# Side-chain substitutions in a minibinder for an HPF/RaiA family protein

## The starting design

The starting design was a 79-residue minibinder set against a strand and a helix of its target, an HPF/RaiA family ribosome-associated protein from Xanthomonadales.

Target sequence: MNIPVEITYLGLPPSPALSDHITRHAHRLQHFAPRLQACRVTVSRSEHRHHSGNRFSVTAHASLPGGEFHAGRSCEADRAHEDAYVAASEAIDALRRQLEEFQTIRRERAQSDGRPHGDAA

Starting binder sequence: GESRAERYARALVEEVGRDHPGIEAEALSPTAFRARLPLPDGELEVSTRITDPDLSPDESFRYSRDLLARQARFFEEQQ

All structures and binding changes here were computed, not measured, and reflect how a structure prediction model judged each variant's interface.

The binder's third strand paired with a target strand, with binder Glu43, Glu45, Ser47 and Arg49 making backbone hydrogen bonds to target Ser74, Gly72, His70 and Glu68, respectively. Loops extended the pairing at both ends, and binder Leu39, Asp41 and Leu44 gathered around target Arg73. The binder's second helix lay along the target helix bearing Arg97, Glu101, Phe102, Ile105 and Arg109.

Each step made a substitution in the incumbent, the best design so far.

## Step 1: leucine 55 to phenylalanine

Changing binder leucine 55 to phenylalanine left expected binding about the same. This loop leucine touched target Phe102 and Arg109, and the larger ring also reached Ile105 and Arg106. Wider contact brought no clear predicted benefit, so the starting design remained the incumbent.

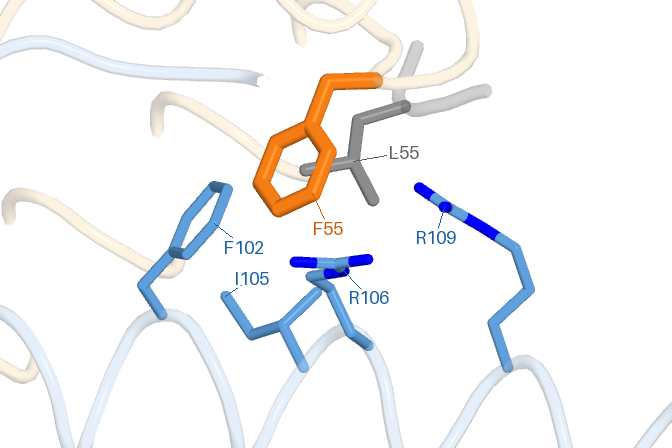
Leucine 55 to phenylalanine, with the old side chain in gray, the new one in orange, and target Phe102, Ile105, Arg106 and Arg109 in blue. Dashes in these pictures mark polar contacts in a single prediction; the text goes by what most predictions agree on, which may be fewer bonds.

## Step 2: tyrosine 63 to isoleucine

With tyrosine 63 changed to isoleucine, the design was expected to be a stronger binder and became the incumbent. From the second helix, tyrosine had touched target Glu101, Phe102 and Ile105 and hydrogen-bonded to the backbone of Gln98. Isoleucine lay against Phe102, Ile105 and Arg109.

Nearby, binder Phe74 gained contact with target Ala94, and binder Glu77 formed a salt bridge with target Arg97. Binder Arg62 lost its bridge to target Glu108, while binder Arg70 moved clear of the like-charged target Arg96 and Arg97. A smaller, nonpolar side chain may have let the helix settle better on this hydrophobic patch.

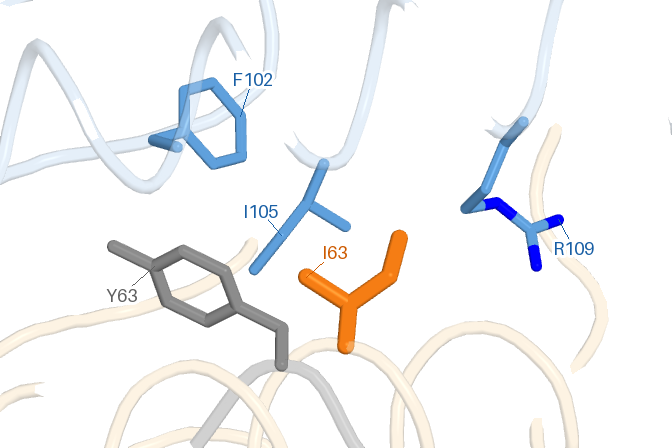
Tyrosine 63 to isoleucine beside target Phe102, Ile105 and Arg109, with the old binder overlaid on the new pose.

## Step 3: tyrosine 8 to arginine

Changing tyrosine 8 to arginine gave what was expected to be a stronger binder. Neither residue, in the binder's first helix, made lasting contact with the target, and binder Glu77 lost its bridge to target Arg97. The contacts did not explain the gain. The new incumbent carried both Arg8 and Ile63.

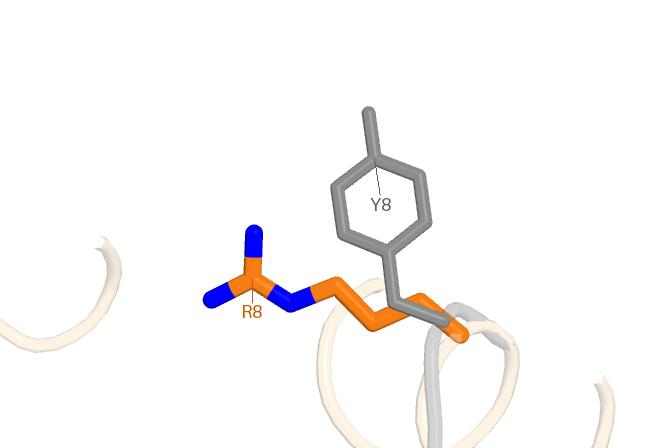
Tyrosine 8 to arginine, with no target residue near enough to be drawn.

## Step 4: threonine 48 to valine

Predicted binding hardly moved when binder threonine 48 became valine. Both lay against target Phe69 from the pairing strand. Valine has threonine's branched shape with a methyl in place of the hydroxyl, which suggests the hydroxyl contributed little here. Threonine was retained.

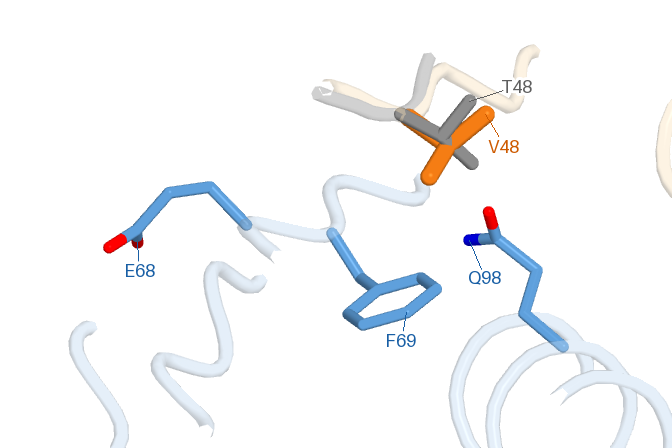
Threonine 48 to valine, with target Glu68, Phe69 and Gln98.

## Step 5: arginine 49 to phenylalanine

The substitution of arginine 49 to phenylalanine was expected to make neither a stronger nor a weaker binder. This strand position kept its backbone bond to target Glu68, and the ring added contact with target His70. Binder Glu77 regained its bridge to target Arg97, but binder Glu59 lost its bridge to target Arg109. These changes may have offset one another, and the incumbent stood.

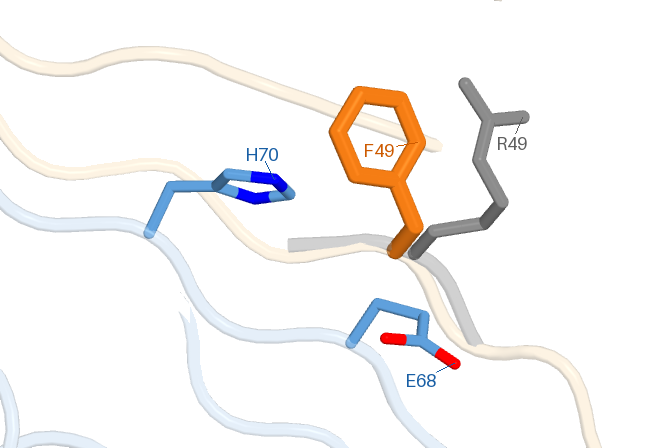
Arginine 49 to phenylalanine, beside target Glu68 and His70.

## Step 6: glutamate 24 to arginine

Switching binder glutamate 24 to arginine made little difference to expected binding. Neither side chain engaged the target steadily from the first strand, so the reversed charge had no direct partner. The substitution was not kept.

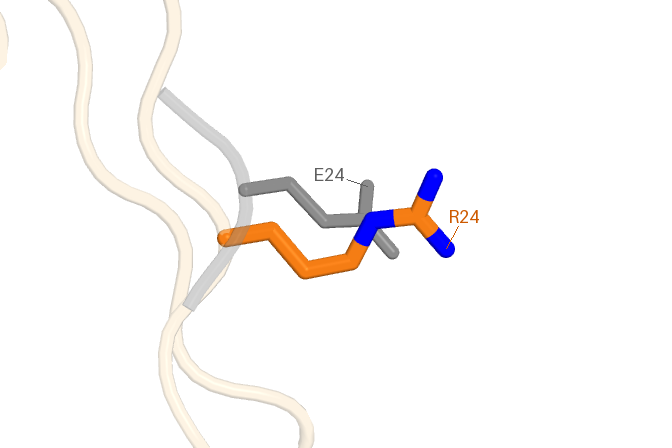
Glutamate 24 to arginine, with no target residue within drawing distance.

## Step 7: glutamate 43 to lysine

With glutamate 43 changed to lysine, the design was expected to bind much like the incumbent and did not replace it. Backbone pairing with target Ser74 survived at this strand position, although a further hydrogen bond to that serine disappeared. Also lost were the salt bridge from binder Asp52 to target Arg106 and the hydrogen bond from binder Gln71 to target Gln98, so neither appeared essential.

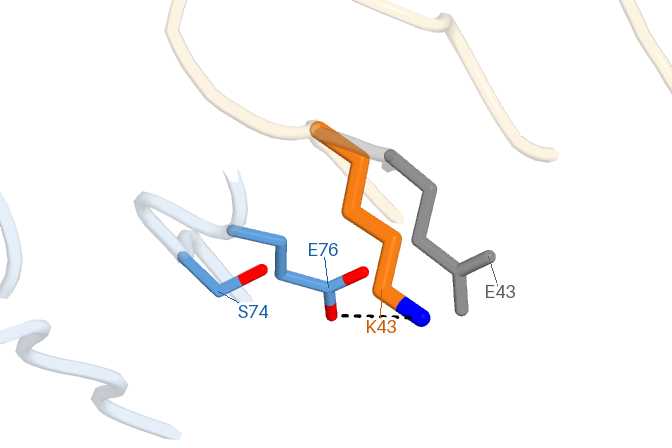
Glutamate 43 to lysine, near target Ser74 and Glu76.

## Step 8: isoleucine 50 to methionine

Changing isoleucine 50 to methionine produced a binder of similar predicted strength. At the end of the pairing strand, each touched target Phe102. That ring seemed to accept either a branched or a flexible hydrophobic neighbour, and isoleucine stayed.

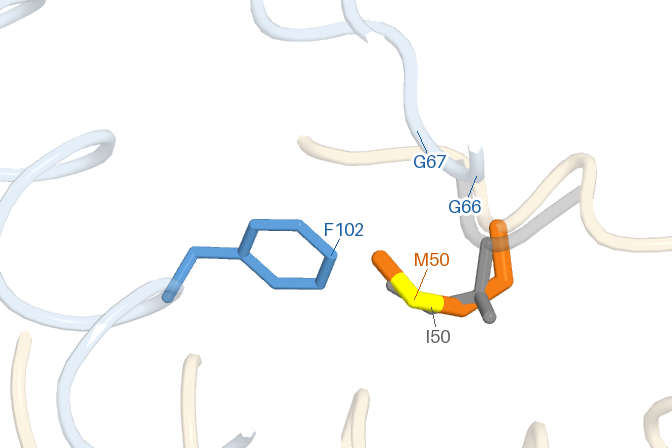
Isoleucine 50 to methionine, with target Gly66, Gly67 and Phe102.

## Step 9: glutamate 45 to serine

Expected binding held steady when binder glutamate 45 was shortened to serine. Both made the same backbone bond from the strand to target Gly72. Strands pair through main-chain atoms, which probably explains why length and charge mattered little here. The incumbent was unchanged.

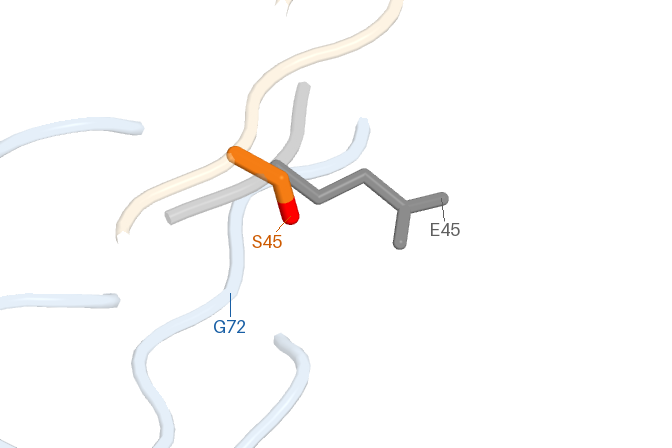
Glutamate 45 to serine, beside target Gly72.

## Step 10: leucine 39 to aspartate

The variant taking leucine 39 to aspartate was expected to be a weaker binder and was discarded. The loop leucine had rested against target Arg73, whereas aspartate formed a salt bridge with it. Binder Asp41 lost its own bridge to that arginine, the backbone of binder Glu43 gained a hydrogen bond to it, and binder Gln71 lost its bond to target Gln98.

The new bridge thus only replaced an existing one. Arginine offers a nonpolar stem as well as a charged tip, and losing leucine's hydrophobic cover was a plausible cost.

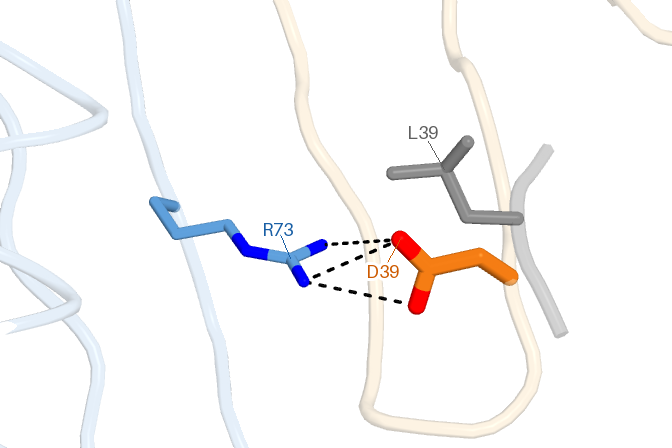
Leucine 39 to aspartate, next to target Arg73.

## Step 11: aspartate 52 to leucine

No clear shift in binding was predicted for binder aspartate 52 to leucine. This loop position still touched target Gly66 but lost its backbone bond to it and its salt bridge to target Arg106. Binder Leu67 left target Phe102, while binder Glu77 bridged to target Arg97. The loop's polar contacts seemed dispensable or compensated, and aspartate remained.

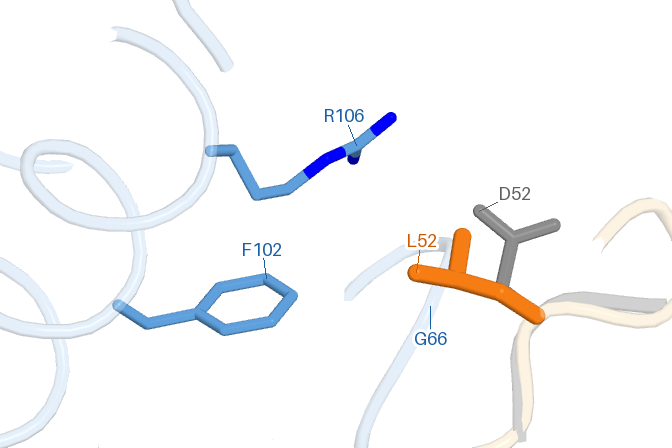
Aspartate 52 to leucine, with target Gly66, Phe102 and Arg106.

## Step 12: arginine 70 to alanine

Trimming arginine 70 to alanine was expected to give a comparable binder. In the incumbent's second helix, arginine touched target Glu101 and Ile105 and formed salt bridges with Glu101 and Glu108. Alanine merely touched Glu101, and binder Glu77 again bridged to target Arg97. Surface salt bridges compete with water and often contribute little, which may explain the tolerance. Alanine was not carried forward.

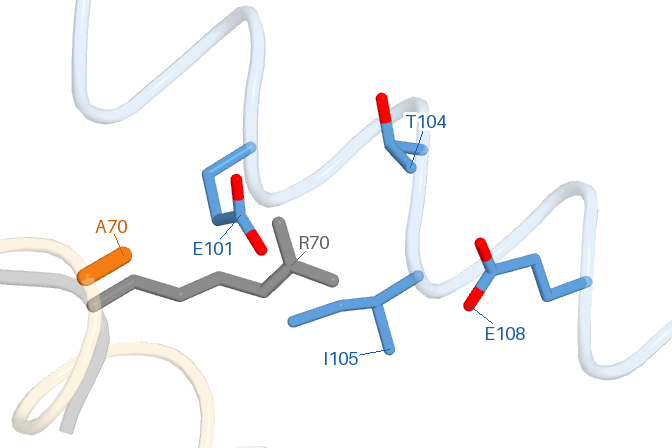
Arginine 70 to alanine, with target Glu101, Thr104, Ile105 and Glu108.

## Step 13: aspartate 41 to leucine

Binder aspartate 41 to leucine left predicted strength essentially level, and the incumbent stayed. The loop lost its salt bridge to target Arg73 but kept its backbone bond to target Glu76. Losing this bridge was therefore unlikely, on its own, to explain the result at position 39.

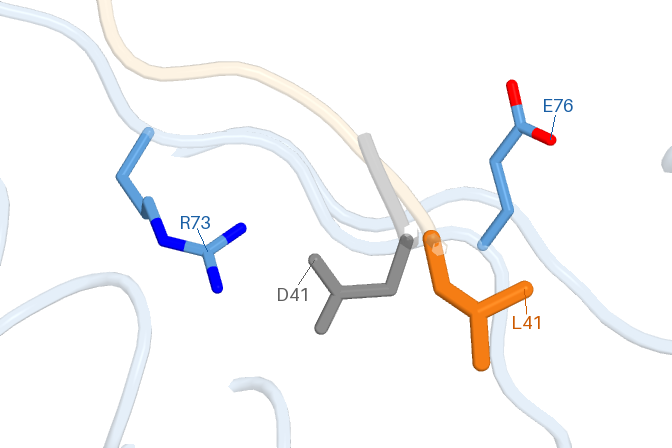
Aspartate 41 to leucine, near target Arg73 and Glu76.

## Step 14: leucine 44 to proline

Changing leucine 44 to proline was expected to yield a weaker binder, so leucine was kept. Proline still touched target Arg73, but the preceding loop lost its hold: binder Leu39 left Arg73, and binder Asp41 lost both its bridge to that arginine and its backbone bond to target Glu76. Proline restricts the backbone and lacks an amide hydrogen, so it probably distorted the start of the pairing strand.

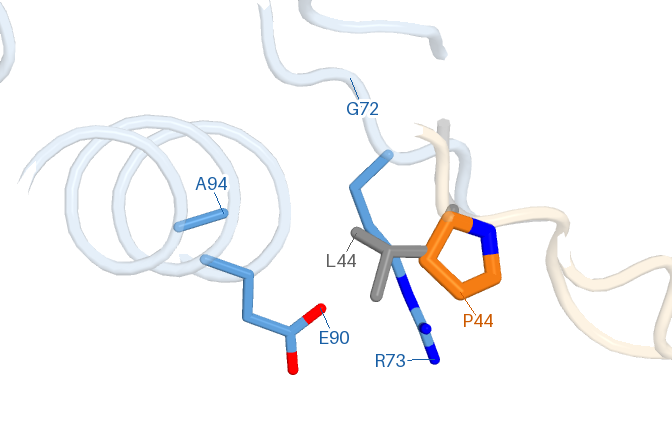
Leucine 44 to proline, with target Gly72, Arg73, Glu90 and Ala94.

## Step 15: valine 46 to tyrosine

When valine 46 became tyrosine, the design was expected to be a weaker binder and was set aside. From the pairing strand, valine touched Ala71 on the target's strand and Gln98 on its helix. Tyrosine retained only Gln98, and binder Leu39 lost contact with target Arg73. The ring was probably too bulky for this junction and disturbed the fit farther along.

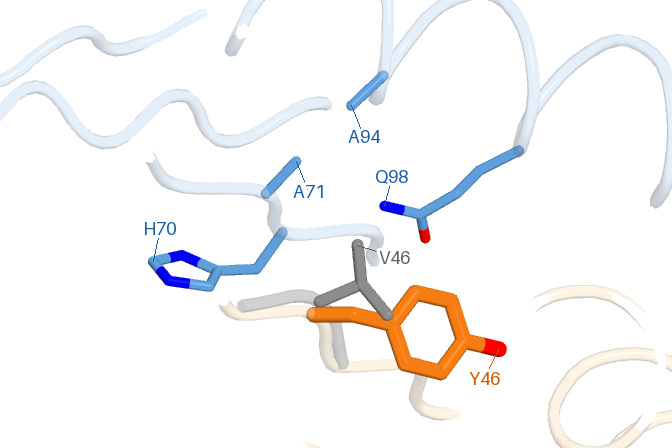
Valine 46 to tyrosine, among target His70, Ala71, Ala94 and Gln98.

## Step 16: threonine 51 to asparagine

Binder threonine 51 to asparagine was expected to leave binding much as it was. Both small polar residues hydrogen-bonded from the loop to the backbone of target Gly66 and Gly67. Neighbouring binder Asp52 lost its backbone bond to Gly66, apparently at little cost. The incumbent kept threonine.

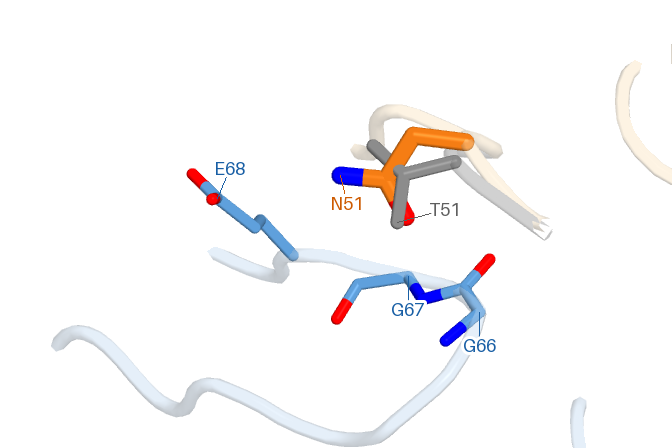
Threonine 51 to asparagine, beside target Gly66, Gly67 and Glu68.

## The final design

The best design combined tyrosine 63 to isoleucine with tyrosine 8 to arginine. Its interface was predicted with confidence, and it was expected to be a much stronger binder than the starting design.

Final binder sequence: GESRAERRARALVEEVGRDHPGIEAEALSPTAFRARLPLPDGELEVSTRITDPDLSPDESFRISRDLLARQARFFEEQQ

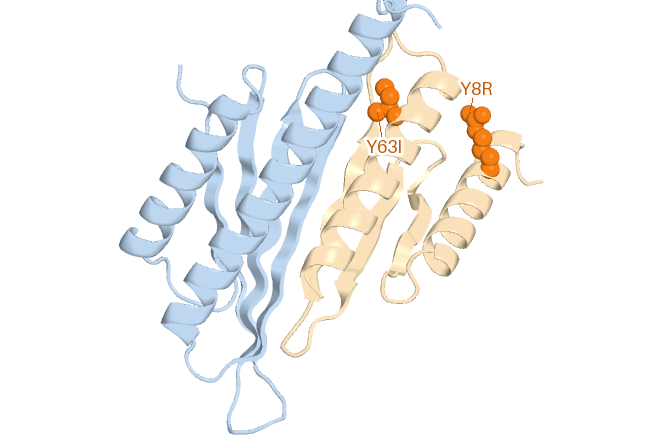
The final complex, with the target in pale blue, the binder in pale orange, and the substituted Arg8 and Ile63 side chains as orange spheres.

## What this target wants from a binder

The predictions favored a binder strand and flanking loops paired along target Gly66 to Glu76, with a helix covering target Phe102 and Ile105. On that helix, aliphatic isoleucine suited position 63 better than tyrosine. Away from the interface, arginine was preferred to tyrosine at position 8, for reasons that remained unclear.

Near target Ala71 and Arg73, the predictions favored the binder's nonpolar Leu39, Leu44 and compact Val46. The substitutions to avoid were aspartate at 39, proline at 44 and bulky tyrosine at 46. Each removed the contact between binder Leu39 and target Arg73, which suggests it is worth preserving.

Binder position 48 accepted either small branched residue, and position 50 either hydrophobic one. Single substitutions removed or reversed the charge at binder positions 41, 43, 45, 49, 52 and 70 with little predicted effect. Overall, the predictions favored an intact pairing strand and well-fitted nonpolar side chains over any individual salt bridge.